# Changing an antibody against a DUF4426 protein

Our target is a DUF4426 domain-containing protein from Pseudomonadota.

Target sequence: MIAFFTAILFGLGASAAELAQQSSQAGGVTVRVKPADVSGKAATWSFQVVLDTHSGDLSDDLAAAAVIVDAGGKKYSAVGWEGDAPGGHHRKGVLRFKAPSPRPHSIELRIQRPGEAAPRAFRWQLK

Starting antibody Fv, numbered sequentially along each chain: VH: QVQLVQSGSEVKKPGASVTVSCKASGYNVGERSIHWVRQAPGQGLEWIGWIFLNIDLGNYGQKFEDRVSMTRETSISTAYMELRSLRSDDTAVYYCLTSYYGVNSYDIYWGQGTLVTVSS VL: DIQMTQSPSTLSASVGDRVTITCRASQTVGNYLAWYQQKPGKAPNILIYKASNLQNGVPARFSGGGSGTEFTLTISGLQPDDFATYYCQQDFKDPRTFGQGTKVEIK

Nothing here is measured in a lab: every structure and every outcome is a computer prediction.

## Step 1: heavy L57A, N59F and Y100H, light F92E

We change four contacts together. In CDR-H2, heavy L57 rests on target G93, while heavy N59 hydrogen-bonds to target D84 and leans on K92. Heavy Y100, in CDR-H3, lies across target V79, G80, E82 and R96 and hydrogen-bonds to the G80 backbone. Light F92, in CDR-L3, touches target D57 and G87, pairing backbones with the latter.

This variant is predicted to bind far more weakly than our baseline, the starting design. It has no reliable docked arrangement. Lost packing, a lost hydrogen bond or a new acid beside target D57 could each contribute, and we cannot separate them.

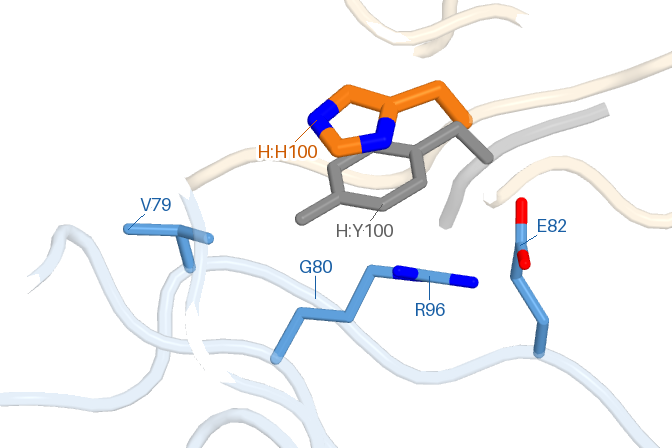
Heavy Y100H, laid onto the earlier design's pose, with target V79, G80, E82 and R96; the old side chain is gray, the new one orange and the target blue. Throughout, dashed lines are the polar contacts of just the one model drawn; only those that persist from model to model count as bonds in the text.

## Step 2: heavy R32L

Heavy R32, in CDR-H1, forms a salt bridge with target E82. We replace it with leucine.

The computed verdict is detrimental, so the baseline stays. The variant's placement is uncertain, but leucine cannot pair with a carboxylate, and losing that charge partner is a plausible cost.

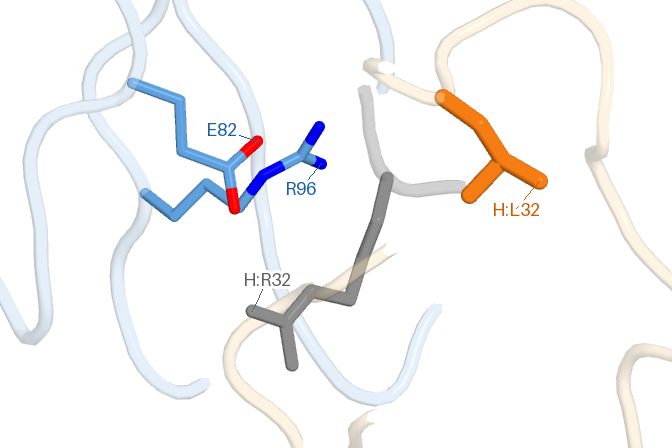
Heavy R32L with target E82 and R96.

## Step 3: heavy W50N

Heavy W50, in CDR-H2, sits against target G83. Here it becomes asparagine.

We class this mutant as strongly affinity-reducing in the prediction, and no dependable complex emerges. Glycine leaves the backbone exposed for a broad ring to cover, and small, polar asparagine probably cannot fill that space.

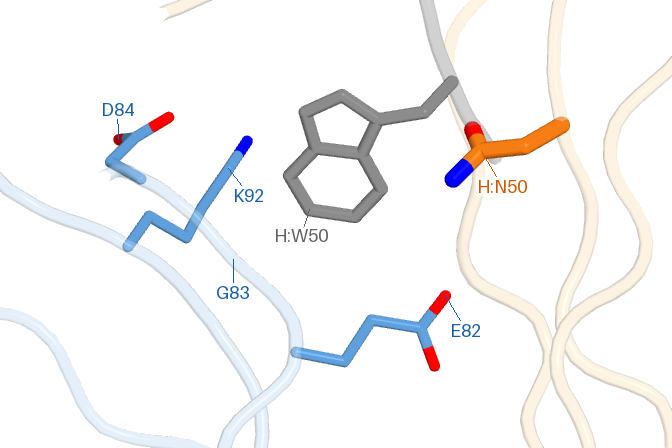
Heavy W50N with target E82, G83, D84 and K92.

## Step 4: light R96V

Light R96, in CDR-L3, hydrogen-bonds to the backbone of that same target G83.

Valine here is predicted to yield a looser binder than the baseline. We get no trustworthy geometry, but valine has neither arginine's reach nor its donor groups, which likely explains the loss.

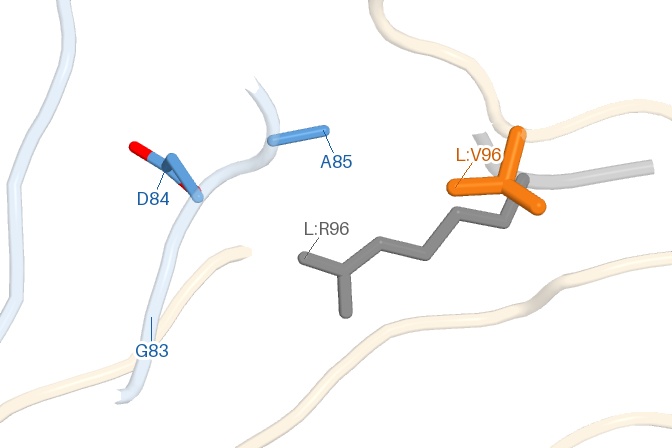
Light R96V with target G83, D84 and A85.

## Step 5: heavy N28D, F52Y and G58V, light D94E

Heavy N28, in CDR-H1, has no lasting contact. In CDR-H2, heavy F52 lies against target E82 and V94, and the heavy G58 backbone hydrogen-bonds to target K92. Light D94, in CDR-L3, bonds to the target A85 backbone but sits near a like charge, target D84.

We expect weaker binding than the baseline, and the docking is unresolved. The added hydroxyl or branched valine might crowd the interface, and glutamate keeps the negative charge, but no change is tested alone.

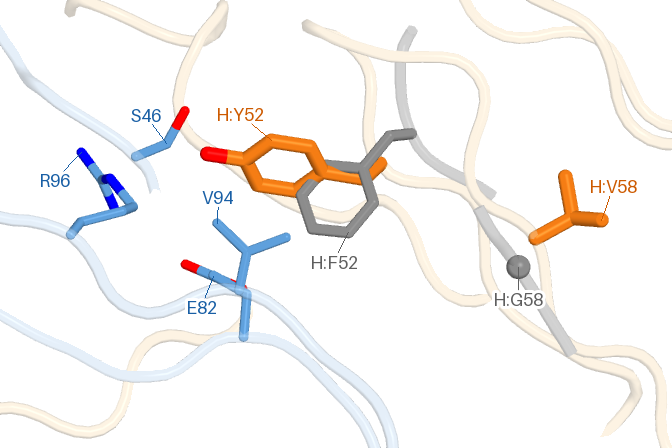
Heavy F52Y and G58V with target S46, E82, V94 and R96.

## Step 6: heavy S33T

Heavy S33, in CDR-H1, only grazes target E82. Threonine adds a single methyl group.

The prediction comes back as severely detrimental, with no settled binding mode. So slight a contact does not explain this. One possibility is that the position tolerates branching next to the backbone poorly.

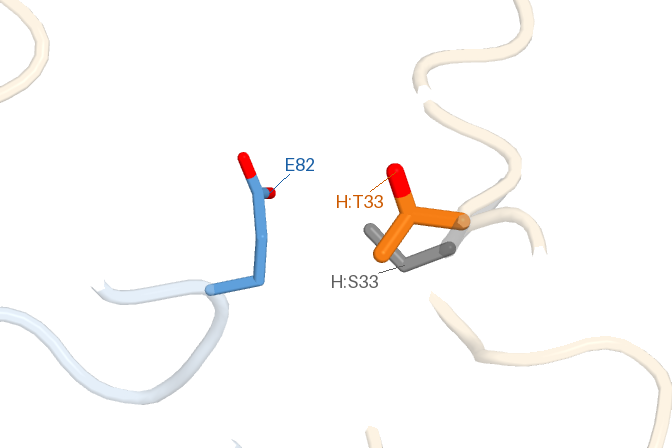
Heavy S33T with target E82.

## Step 7: heavy N28F, S33N and T98R, light K93L

Heavy N28 makes no regular contact, while heavy S33 and, in CDR-H3, heavy T98 just brush target E82. Light K93, in CDR-L3, skims target A85 and G87.

This mutant is classed as about neutral for predicted affinity, and we keep the baseline. Heavy F28 grazes target T44, heavy N33 rests on target E82 and bonds to it through the backbone, and heavy R98 finds no stable partner. Light L93 settles against target G87. These effects may be small or may cancel, but position 33 evidently can hold something larger than serine in this company.

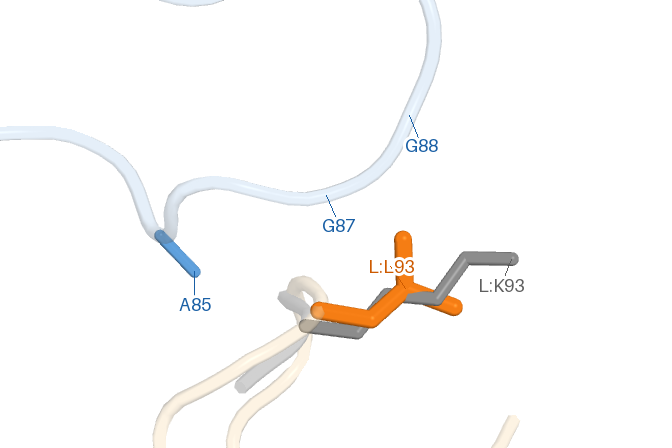
Light K93L with target A85, G87 and G88.

## Step 8: heavy S33P

We return to heavy S33, at the edge of target E82, and put in proline.

The change yields a looser binder in the model, without a convincing position on the target. Proline restricts the backbone and removes its amide hydrogen, either of which could disturb the approach to E82.

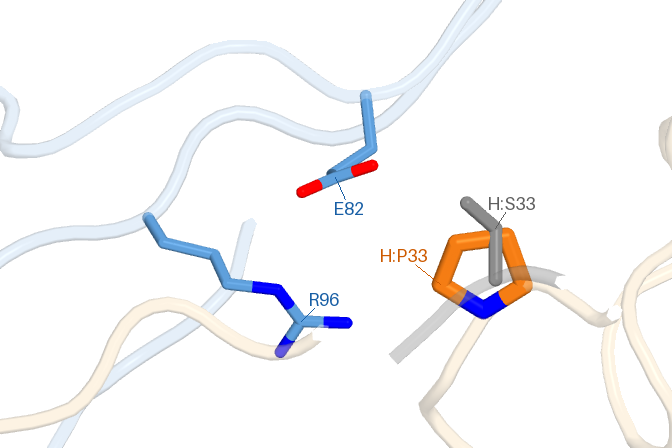
Heavy S33P with target E82 and R96.

## Step 9: light K93G

Light K93 makes only glancing contact with target A85 and G87. Glycine removes its side chain.

Binding is expected to be on par with the baseline, which we retain. The same faint contacts remain, suggesting that the lysine contributes little.

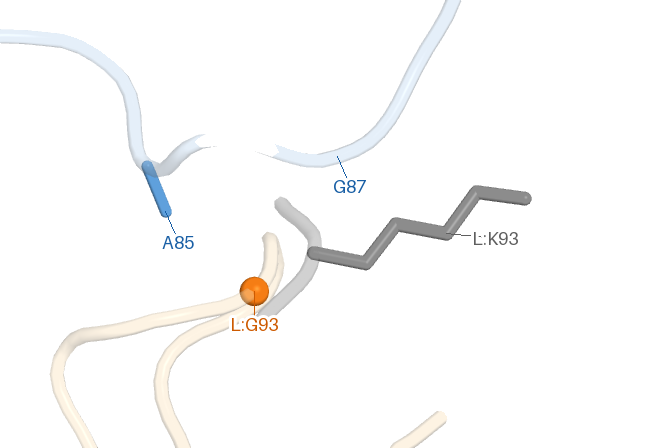
Light K93G with target A85 and G87.

## Step 10: heavy G58A

Heavy G58 uses its backbone to hydrogen-bond to target K92. Now we give it a methyl group.

The computed verdict is inconsequential, and the baseline holds. Alanine makes the same bond, so this contact apparently does not require glycine.

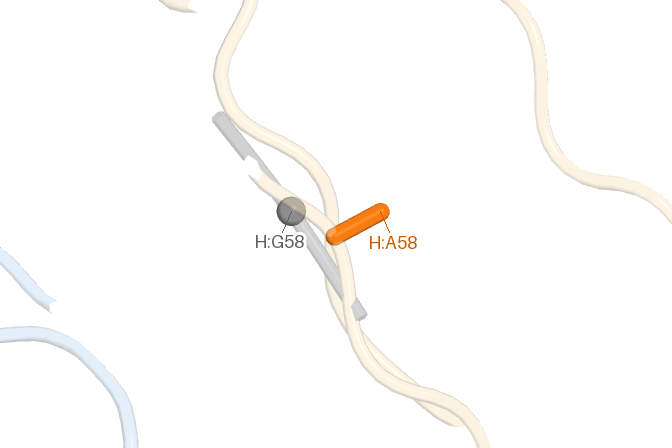
Heavy G58A, with no target residue close enough to be drawn.

## Step 11: light K93Y

Again we take light K93, with its marginal hold on target A85 and G87, and this time try tyrosine.

The mutant is predicted to be strongly affinity-enhancing and becomes our new baseline. Light Y93 lies against target G87 and hydrogen-bonds to target D57. Leucine also reaches G87, though within a neutral group of changes, so the likely advantage is a flat ring combined with a hydroxyl that reaches the aspartate.

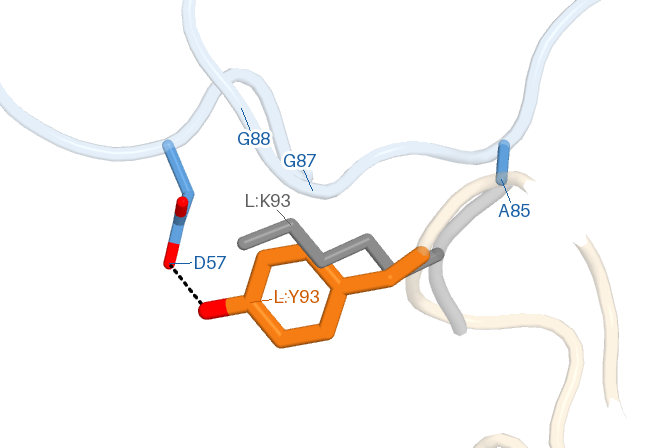
Light K93Y with target D57, A85, G87 and G88.

## Step 12: heavy G58D

With light Y93 in place, we put aspartate at heavy G58, whose backbone bonds to target K92.

This yields a tighter predicted binder, and we carry it forward. The backbone bond persists, while light K50, in CDR-L2, loses its salt bridge with target D61. An acid might suit the neighborhood of a lysine, but no new salt bridge appears, and the contacts leave the gain unexplained.

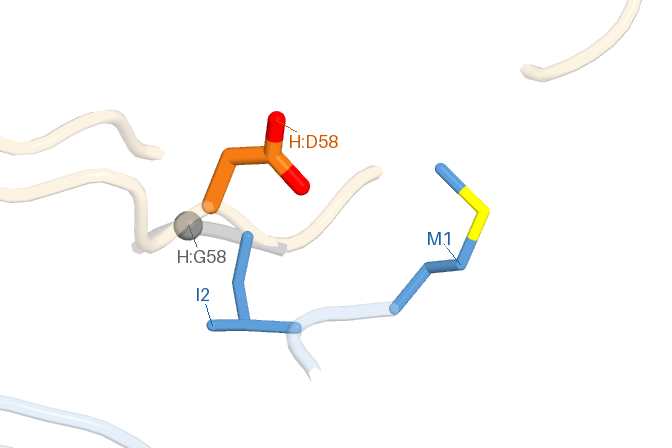
Heavy G58D with target M1 and I2.

## Step 13: heavy D56P, L57I and V103I, light Y32F

In CDR-H2, heavy D56 has no consistent partner and heavy L57 rests on target G93. Heavy V103, in CDR-H3, now just grazes target A78 and V79. Light Y32, in CDR-L1, lies against target P86.

This variant is predicted to bind more weakly than the baseline, so we set it aside. Heavy I57 and light F32 keep their contacts, heavy P56 brushes target Q48, and heavy I103 loses steady contact. Such small differences offer no clear cause, although proline or a branched side chain might strain CDR-H2.

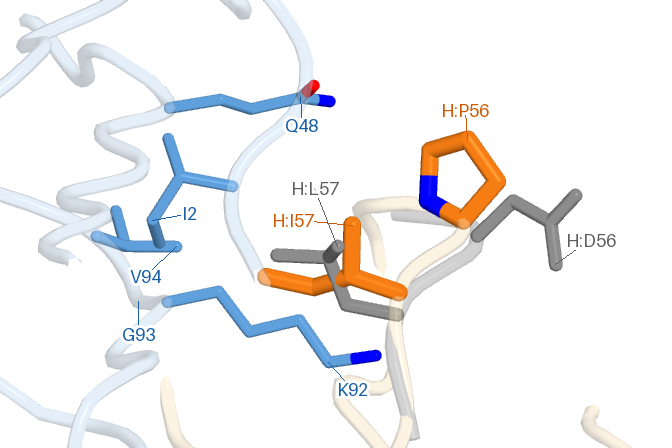
Heavy L57I and D56P with target I2, Q48, K92, G93 and V94.

## Step 14: heavy S33A, light G30R, F92A and D94N

In the current baseline, heavy S33 has a backbone hydrogen bond to target E82. Light G30, in CDR-L1, has no regular contact. Light F92 covers target D57, S59, P86 and G87 and pairs backbones with G87. Light D94 still bonds to the target A85 backbone, close to the like charge of target D84.

The computed verdict is beneficial, and all four changes enter the baseline. Both alanines keep their backbone bonds. Light R30 forms a salt bridge with target D57 and a hydrogen bond to the P86 backbone. Light N94 keeps the A85 bond and now touches and hydrogen-bonds to target D84.

Nearby, heavy W50 gains a hydrogen bond to target D84, heavy N59 regains contact with target K92, and light Y93 closes onto target D57. Better charge matching plausibly outweighs the lost phenyl ring, though no single change can take the credit.

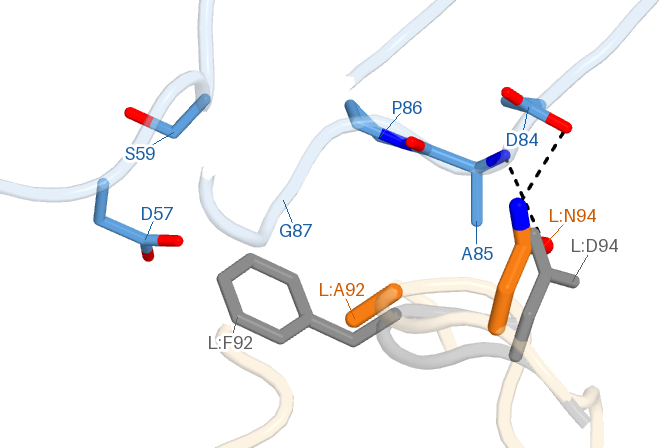
Light F92A and D94N with target D57, S59, D84, A85, P86 and G87.

## Step 15: heavy N54R

Heavy N54, in CDR-H2, has no persistent contact with the target. We substitute arginine.

We class the mutant as affinity-neutral by prediction and keep the baseline. Arginine finds no partner either, so its charge probably has little to act on.

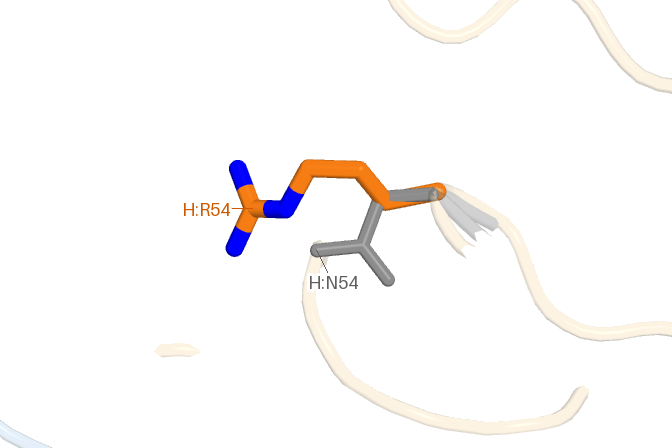
Heavy N54R, with no target residue close enough to be drawn.

## What this target wants from a binder

The best design is that of step 14, carrying heavy S33A and G58D with light G30R, F92A, K93Y and D94N. Its interface is confidently modelled, and it is predicted to bind far better than the start.

Its sequence: VH: QVQLVQSGSEVKKPGASVTVSCKASGYNVGERAIHWVRQAPGQGLEWIGWIFLNIDLDNYGQKFEDRVSMTRETSISTAYMELRSLRSDDTAVYYCLTSYYGVNSYDIYWGQGTLVTVSS VL: DIQMTQSPSTLSASVGDRVTITCRASQTVRNYLAWYQQKPGKAPNILIYKASNLQNGVPARFSGGGSGTEFTLTISGLQPDDFATYYCQQDAYNPRTFGQGTKVEIK

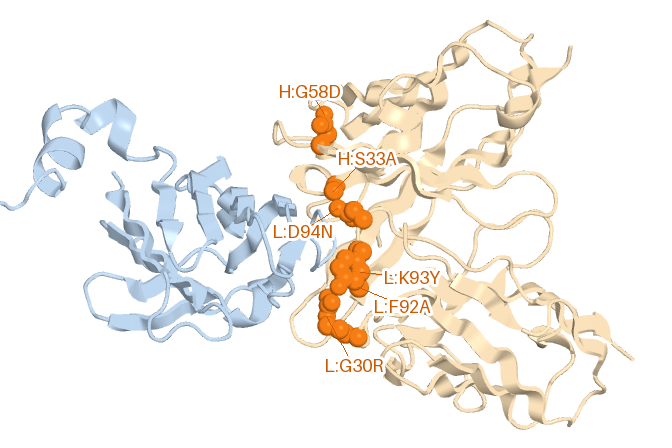
The whole final complex, target pale blue and binder pale orange, with side chains that differ from the start as orange spheres.

The predictions favor aromatic rings over the target's glycines: heavy W50 on G83, heavy Y100 on G80 and, as the clearest single gain, light Y93 on G87 and G88. Around target V94 and G93, the design keeps hydrophobic heavy F52, I55 and L57, though none is tested alone.

They also favor hydrogen-bond donors facing the target's acids. Light R30 and Y93 meet target D57, while light N94 and heavy W50 and N59 meet target D84. Keep light R96 for the target G83 backbone. Heavy R32 is worth keeping too, although its salt bridge is not among the final contacts.

Backbone bonds tie heavy A33, D58 and Y101 and light A92 to target E82, K92, W81 and G87, respectively. Alanine suffices at heavy 33 and light 92 in this combination, and aspartate is favored at heavy 58 for reasons that remain unclear.

Finally, the predictions argue against threonine or proline at heavy 33, against the smaller replacements tried at heavy R32, heavy W50 and light R96, and, more tentatively, against acidic side chains facing target D57 or D84.